A leucine on one of the target's helices sat in the middle of the site, its nonpolar side chain covered by two helices of an 80-residue minibinder. The target was a response regulator from Actinomycetota, or possibly one domain of it.

Target sequence: MNRRVLIIDDHPIVRAGLQTALINANFVVCAHAASKSEAIAQIAHTNPNLILLDLNLPDGSGFEVANWVREISDEIGIVILTLNDSPELLLAALSAQVSGFVLKSAPISEVIATLERALITPLSFTASGLHKALKAKERLPNLSSREFEVLTILATGKSTKEIARQLYLGEPTIKTHLANIYRKLEVNNRISAVTVARDNSWLSE

Starting binder: SSSGSSEARRRYIRRLLENIFPNRKRIMRRTVEKYGPDSPEAEAMMEEARLIVRLAFMLGGLSAEELAEFLEFFREVRRR

Backbone model:
């Protein structure tokens, strides 16, 4: 498969370094672009199957380029190269239907591996990368030990009376804990609280 | 932070999810048609959707109830 890469970054030294590394890895660097408008023109002119894309462009966000590409192709692999990662940037990348997300500080071997995967599965974001981002950032909701215990029992389908009996507490005390749980999870009923907890794996089995 | 900042963040995160989930639902339908609703492929997509919602939850702005709606509609696509 011919690996035709467009490099989009507004720094000539960065583009030159990436080009050298990609040529050594048997990619064809078919064009460079230093801006959003130049990137759009080069995509139409050179027909790349891979795009290596910086987020900060002088005339817009790299996400604007990604969105434009996805309006015309589900097959072009798009890999974002960025100075930092964050949950917000990962979610934005998923929203733009990109193929991968790599730090600029990462080894070139990671850039190459991500481009190779992007060529094969251009609409798939790697599940392992998403898991790593979540584990690094995930925190349990700010629940007290008692609130978490109440939520665990609530998830088994027990009524407020049954929870109170099981925990040897008064029913008004359980209602207070439930109100705090709902407020902290930003829900207004038990069904939503349990659904969120189960679907996000906050509850241990 | 201020309520204005919180509302702007809520709208932003919601917009991102509204761009993500229609395409994931379409792909899930195809996956179920090709491999079945109980396939490892369909389960992997369900796990991906759960991870996306947890990422959105970490960012704040959306309530757990709002986020649960995205998963429920996605789960319905898998089973229908």
């Amino acid at each position: 498969m011919n690996r035709r890469v467009l490099i989009i970054d507004d720094h000539p030294i960065v583009r030159a370094g990436l080009q050298t590394a990609l040529i050594n890895a048997n990619f064809v660097v078919c064009a460079h672009a230093a801006s959003k408008s130049e990137a759009i023109a080069q995509i139409a002119h050179t027909n790349p199957n891979l795009i290596l894309l910086d987020l900060n462009l002088p005339d817009g966000s790299g996400f604007e380029v990604a969105n434009w590409v996805r309006e015309i192709s589900d097959e072009i692999g798009i890999v974002i190269l960025t100075l930092n990662d964050s949950p917000e940037l990962l979610l934005a990348a998923l929203s733009a239907q990109v193929s991968g997300f790599v730090l600029k500080s990462a080894p070139i071997s990671e850039v190459i591996a991500t481009l190779e995967r992007a060529l094969i599965t251009p609409l798939s974001f790697t599940a392992s990368g998403l898991h790593k981002a979540l584990k690094a950032k995930e925190r349990l909701p700010n629940l007290s030990s008692r609130e978490f215990e109440v939520l665990t029992i609530l998830a088994t389908g027990k009524s407020t009376k049954e929870i109170a009996r099981q925990l040897y507490l008064g029913e008004p005390t359980i209602k207070t804990h439930l109100a705090n749980i709902y407020r902290k999870l930003e829900v207004n009923n038990r069904i939503s609280a349990v659904t969120v907890a189960r679907d996000n794996s906050w509850l241990s089995e | 932070s201020s309520s204005g900042s919180s509302e702007a963040r809520r709208r932003y995160i919601r917009r991102l999810l509204e761009n993500i989930f229609p395409n994931r639902k379409r792909i899930m339908r195809r996956t179920v048609e090709k491999y079945g609703p109980d396939s490892p492929e369909a389960e992997a997509m369900m796990e991906e959707a759960r991870l996306i919602v947890r990422l959105a939850f970490m960012l704040g702005g959306l309530s757990a109830e709002e986020l649960a709606e995205f998963l429920e509609f996605f789960r319905e696509v898998r089973r229908r």

All structures and changes in binding were computed predictions, and none was checked by experiment.

That leucine, Leu91, initially touched binder Leu16 and Ile20 on helix 1, and Leu55 and Leu59 on helix 2. Nearby, binder Asn19 hydrogen-bonded to target Ser95. Each step edited the best design so far, called the current lead, and was compared with it.

## Step 1: M45R

The binder was modified through M45R, and its predicted affinity for the target fell. Met45, on helix 2, had made no stable target contact, and the arginine variant could not be placed reliably, so the contacts left the loss unexplained. The starting design remained the current lead.

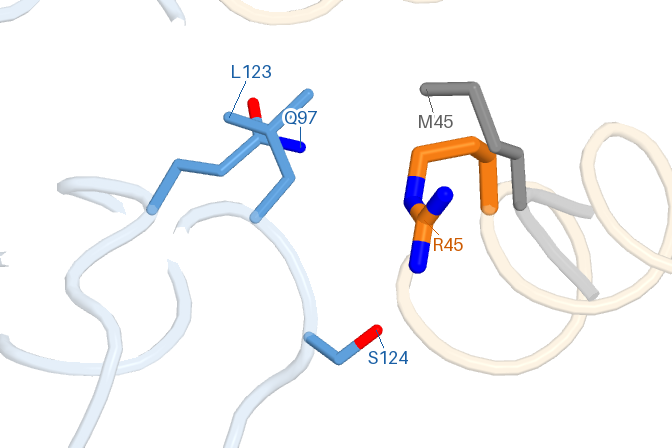
M45R near target Gln97, Leu123 and Ser124, with the old side chain gray, the new one orange and target residues blue. Dashes in these pictures mark polar contacts in a single prediction; a bond that most other predictions lack is treated as absent in the text.

## Step 2: E48Y

Modelling of E48Y gave essentially unaltered binding. Glu48, on helix 2, had only grazed target Phe125 and Leu130. The larger tyrosine lay against target Leu94, Ser124 and Phe125 and hydrogen-bonded to the Leu94 backbone. The binder shifted, gaining other contacts but losing its Asn19 hydrogen bond, so gains and losses may have cancelled. The edit was dropped.

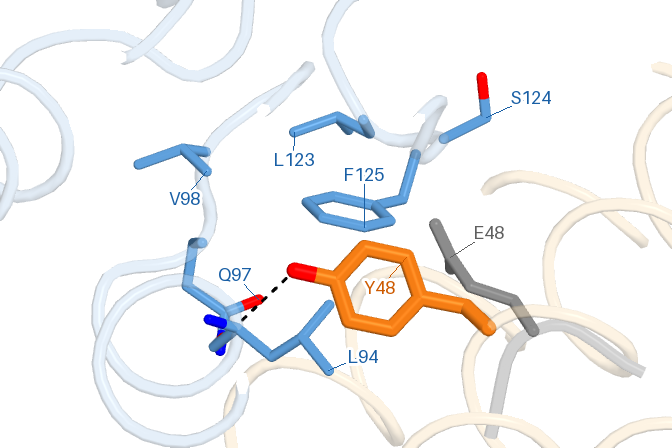
E48Y beside target Leu94, Ser124 and Phe125.

## Step 3: L16W

In predicted binding, L16W was a large setback from the current lead. Leu16, on helix 1, had nestled against target Leu91, Ala92 and Ser95. With tryptophan, no dependable binding arrangement emerged, perhaps because the indole ring was too bulky for the space between the helices. Leucine stayed.

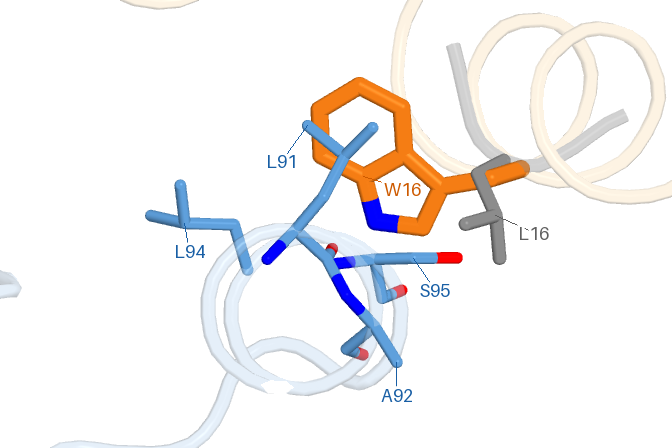
L16W laid onto the earlier pose, with target Leu91, Ala92, Leu94 and Ser95.

## Step 4: A68S

For variant A68S, computed affinity was similar to that of the current lead. Neither side chain at this helix 3 position held a target contact. Elsewhere, binder Arg24 gained a hydrogen bond to the backbone of target Leu123, without evident benefit. The edit was not kept.

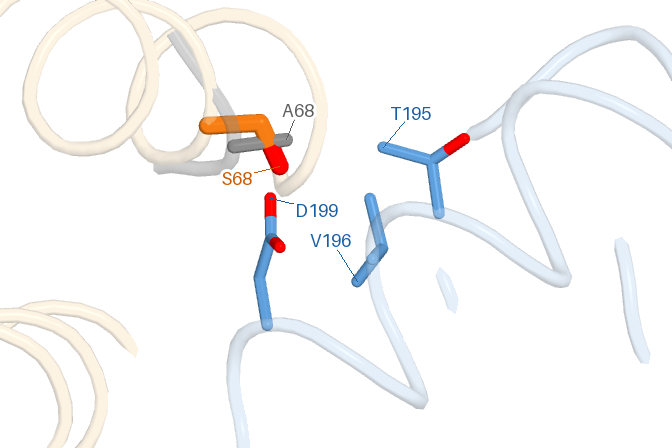
A68S with target Thr195, Val196 and Asp199.

## Step 5: L16P

Consider L16P: it badly hurt predicted binding and was discarded. Where leucine had fitted against target Leu91, Ala92 and Ser95, the variant found no convincing placement. Proline lacks the backbone NH that a helix uses for hydrogen bonding, so it may have distorted helix 1 as well as removed nonpolar packing.

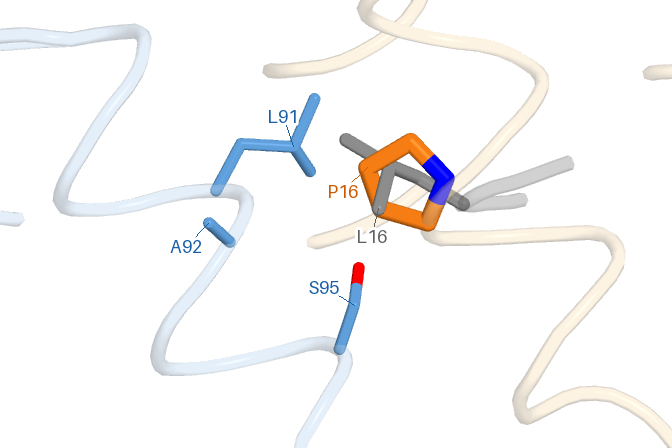
L16P facing target Leu91, Ala92 and Ser95.

## Step 6: P22A

According to the prediction, the P22A variant bound better than the current lead, and it took over. Neither residue at this helix 1 position steadily touched the target, though binder Arg24 gained a hydrogen bond to the target's Leu123 backbone. That bond had brought no gain in step 4, so alanine's preference for helices may be the better explanation.

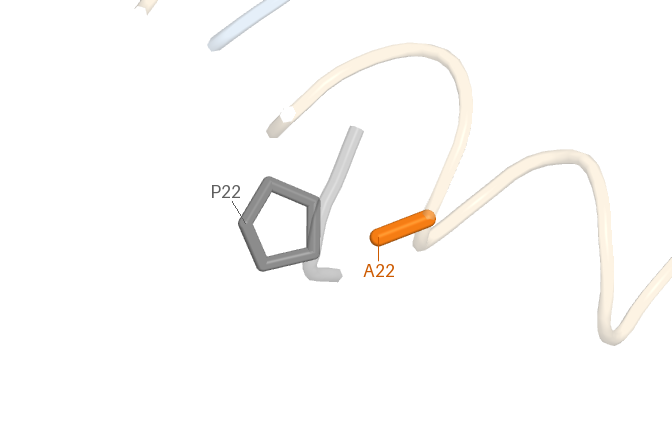
P22A, with no target residue near enough to draw.

## Step 7: R24N, R50Y and R79I

With R24N, R50Y and R79I, the binder's predicted affinity fell. On helix 1, the shorter Asn24 lost arginine's contacts with target Leu123 and Ser124. On helix 2, Tyr50 reached target Ser145 and hydrogen-bonded to Glu149, while Ile79 on helix 3 stayed clear. The binder shifted, parting its Leu55 from target Leu90. Losing Arg24 was a plausible cause, though not isolated, and the set was dropped.

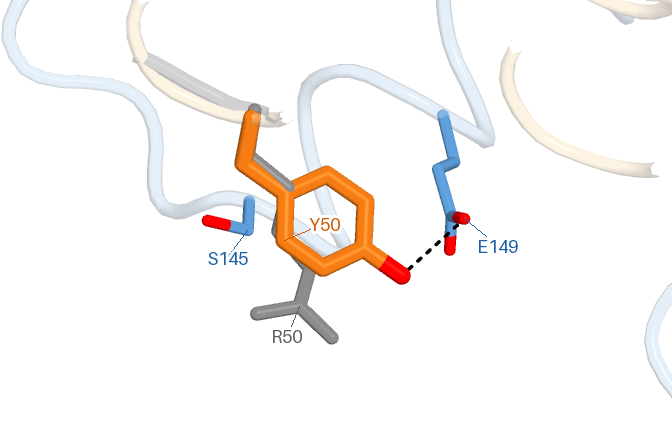
R50Y with target Ser145 and Glu149, the old binder laid onto the new pose.

## Step 8: R50H, R75K and R79D

The calculation for R50H, R75K and R79D returned roughly unchanged binding. These positions on helices 2 and 3 had no lasting target contact before or after, which suited the neutral result even though the pose moved. None was carried forward.

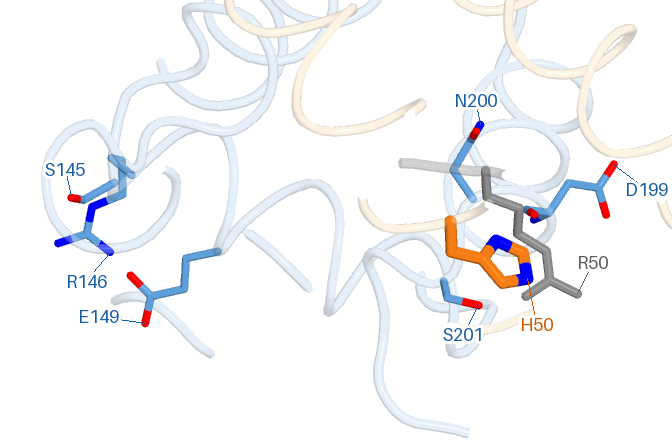
R50H near target Ser145, Arg146 and Glu149.

## Step 9: E65L

In terms of modelled binding, E65L was neither a gain nor a loss. Neither glutamate nor leucine at this helix 3 position engaged the target, so the added nonpolar surface apparently had nothing to cover. The current lead stood.

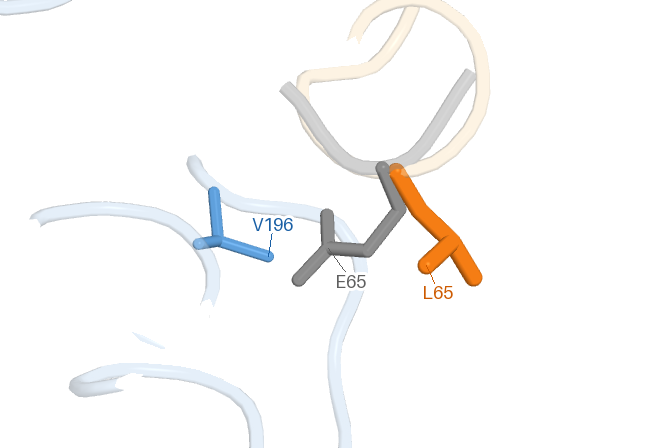
E65L near target Val196, the old binder laid onto the new pose.

## Step 10: I20M

Variant I20M had lower predicted affinity than the current lead and was set aside. Ile20, on helix 1, had rested on target Leu91, Leu94 and Ser95, whereas the variant's placement was uncertain. Methionine is also nonpolar, which suggested that isoleucine's compact, branched shape mattered here.

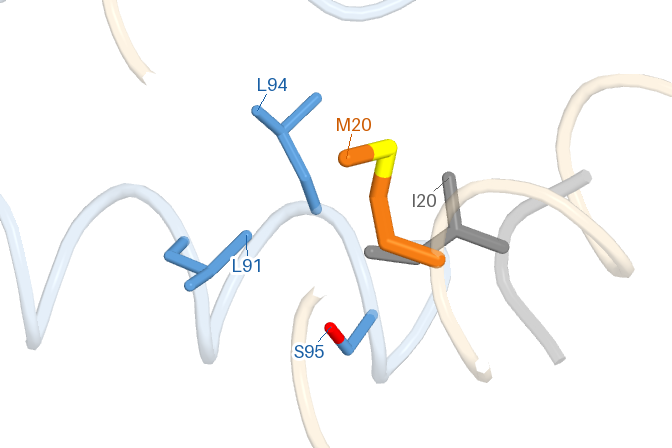
I20M against target Leu91, Leu94 and Ser95.

## Step 11: L59I

Next came L59I, which made little difference to predicted binding. On helix 2, isoleucine kept leucine's contacts with target Pro87 and Leu91 but lost Glu88, which binder Ile13 picked up amid other contact changes. Retaining the nonpolar partners may have been enough. The edit was not adopted.

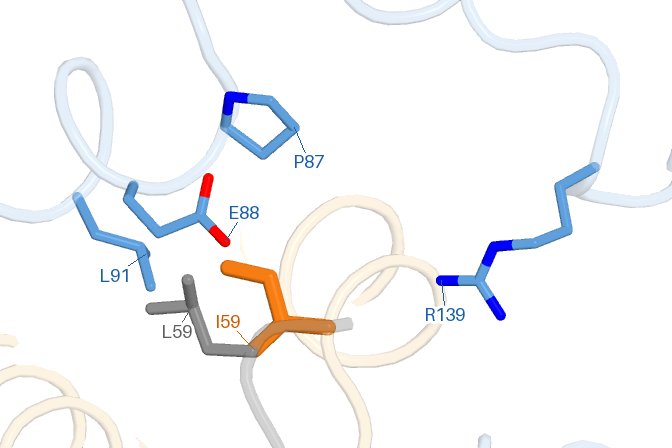
L59I with target Pro87, Glu88 and Leu91.

## Step 12: M45R and L62M

The variant with M45R and L62M was predicted to bind better, and became the current lead. Neither position had held a target contact before. Now binder Arg45 leaned on target Ser124, and the backbone of Met62, in a binder loop, hydrogen-bonded to target Ser204. Binder Phe57 also gained packing against target Phe148 and Leu151.

M45R alone had fared worse in step 1, so its effect may have depended on P22A or L62M, or L62M may have outweighed it.

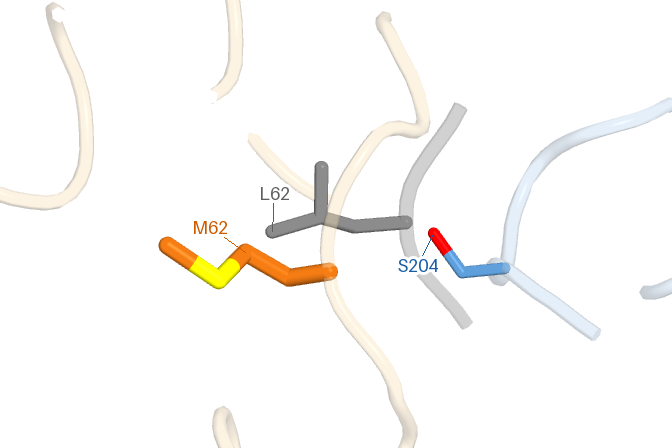
L62M beside target Ser204, the old binder laid onto the new pose.

## Step 13: I27L, F57L and R75D

Through I27L, F57L and R75D, the binder's expected affinity rose, and all were kept. Leu27, on helix 1, preserved isoleucine's contact with target Leu123. The smaller Leu57, on helix 2, retained target Phe148, Trp202 and Leu203 but gave up Leu151 and Thr152. On helix 3, Asp75 replaced a salt bridge to target Glu149 with a normally unfavorable pairing of like charges. These contacts did not explain the gain.

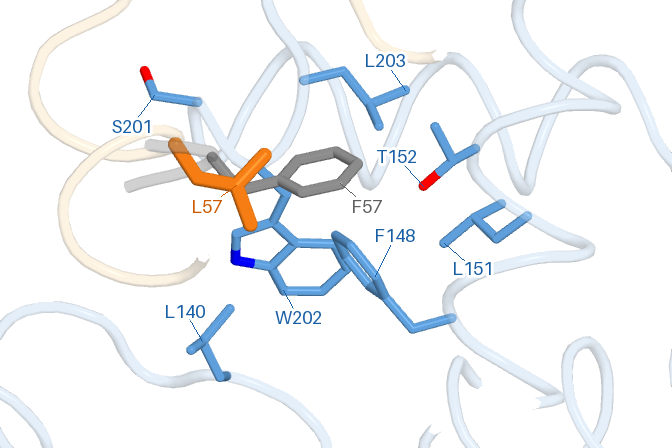
F57L among target Phe148, Leu151, Thr152, Trp202 and Leu203.

## Step 14: I20S and E48K

Modelling of I20S with E48K gave severely impaired binding, and the pair was rejected. Binder Ile20 had covered target Leu91, Leu94 and Ser95, while binder Glu48 by now hydrogen-bonded to the backbone of target Phe125. The variant had no trustworthy pose. Small, polar serine probably left the leucines poorly covered, and lysine may have broken the hydrogen bond, but the effects could not be separated.

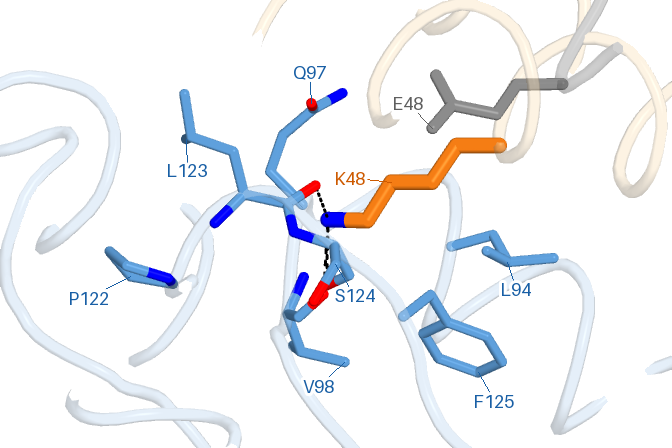
E48K near target Leu94, Ser124 and Phe125.

## Step 15: T31V

In predicted binding, T31V was an improvement over the current lead, and it was carried forward. Neither residue at this helix 1 position made a persistent target contact, but the pose shifted and binder Ile13 reached target Leu91. Exchanging a hydroxyl for a methyl may have acted indirectly, through packing within the binder.

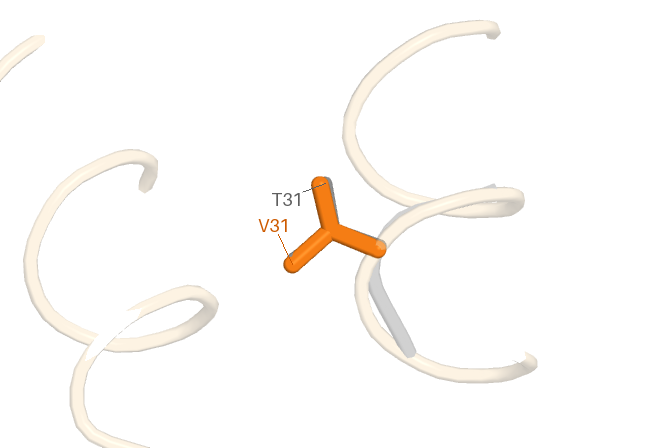
T31V, the old binder laid onto the new pose, with no target residue close enough to show.

## Step 16: M46Q and A56G

For the variant with M46Q and A56G, computed affinity was higher, making it the current lead. Both helix 2 positions lacked stable target contacts before and after, while binder Ile13 gained one with target Glu88. The helices may have settled differently, but neither edit could be credited alone.

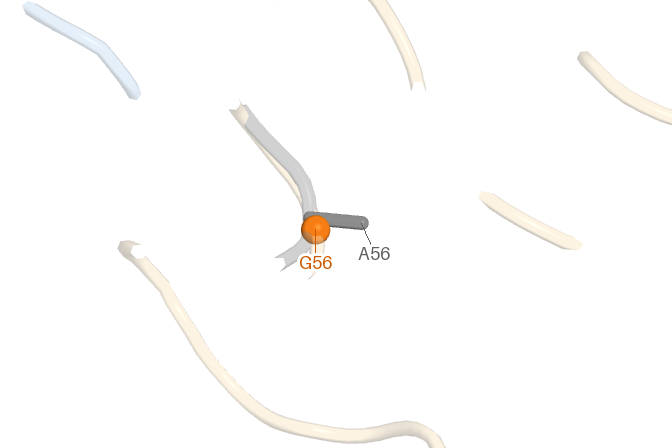
A56G, the old binder laid onto the new pose, with no target residue in drawing range.

## Step 17: G4D, R24L and A64W

Take G4D, R24L and A64W: together they greatly weakened predicted binding. Asp4, on helix 1, stayed off the target as glycine had. Trp64, on helix 3, lay against target Ser145 and Phe148, where alanine had merely brushed Ser145. Leu24's nonpolar side chain could not keep the hydrogen bond to target Leu123, and binder Leu27, Arg45 and Glu48 lost their packing on target Leu123 or Ser124. Release of that loop was a plausible cause, though no edit was tested alone. All were discarded.

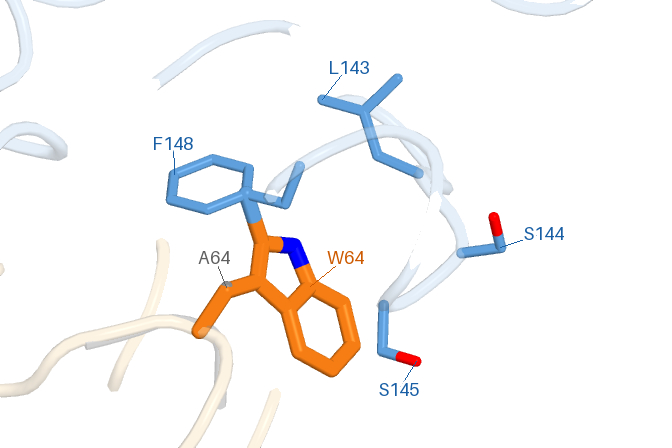
A64W with target Ser145 and Phe148, the old binder laid onto the new pose.

## The resulting design

The best design came from step 16 and carried P22A, I27L, T31V, M45R, M46Q, A56G, F57L, L62M and R75D. It was predicted to bind far better than the start, with a confidently modelled interface.

Final binder: SSSGSSEARRRYIRRLLENIFANRKRLMRRVVEKYGPDSPEAEARQEEARLIVRLGLMLGGMSAEELAEFLEFFDEVRRR

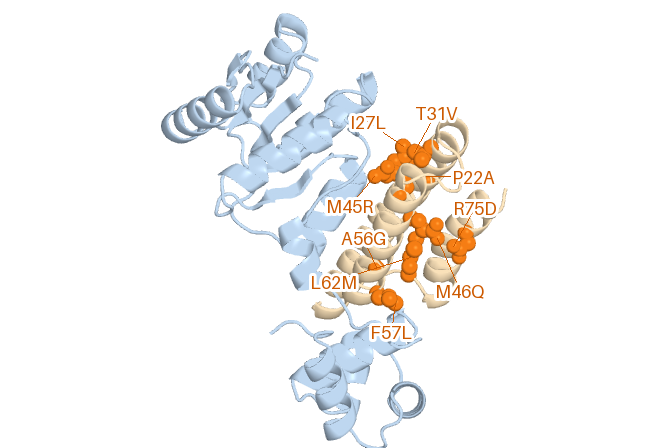
The final complex, with the target pale blue, the binder pale orange and side chains that differ from the start as orange spheres.

## What this target wanted

The predictions favored aliphatic side chains around target Leu91 and its neighbors Pro87, Leu90 and Leu94. The binder supplied Ile13, Leu16, Leu17 and Ile20 from helix 1, and Ile52, Leu55, Met58 and Leu59 from helix 2. Position 59 also accepted isoleucine.

Polar side chains bordered that core. Binder Arg9 and Arg30 formed salt bridges with target Glu88 and Asp74, respectively, and binder Asn19 hydrogen-bonded to target Ser95. Binder Arg24 and Glu48 bonded to the backbone of the target loop from Leu123 to Phe125, with binder Leu27 and Arg45 packed alongside. Away from direct contact, the predictions preferred alanine at binder position 22 and valine at 31.

They argued against tryptophan or proline at binder position 16 and methionine at 20. Less certainly, because the edits came in groups, they also disfavored serine at 20, lysine at 48 and replacing Arg24.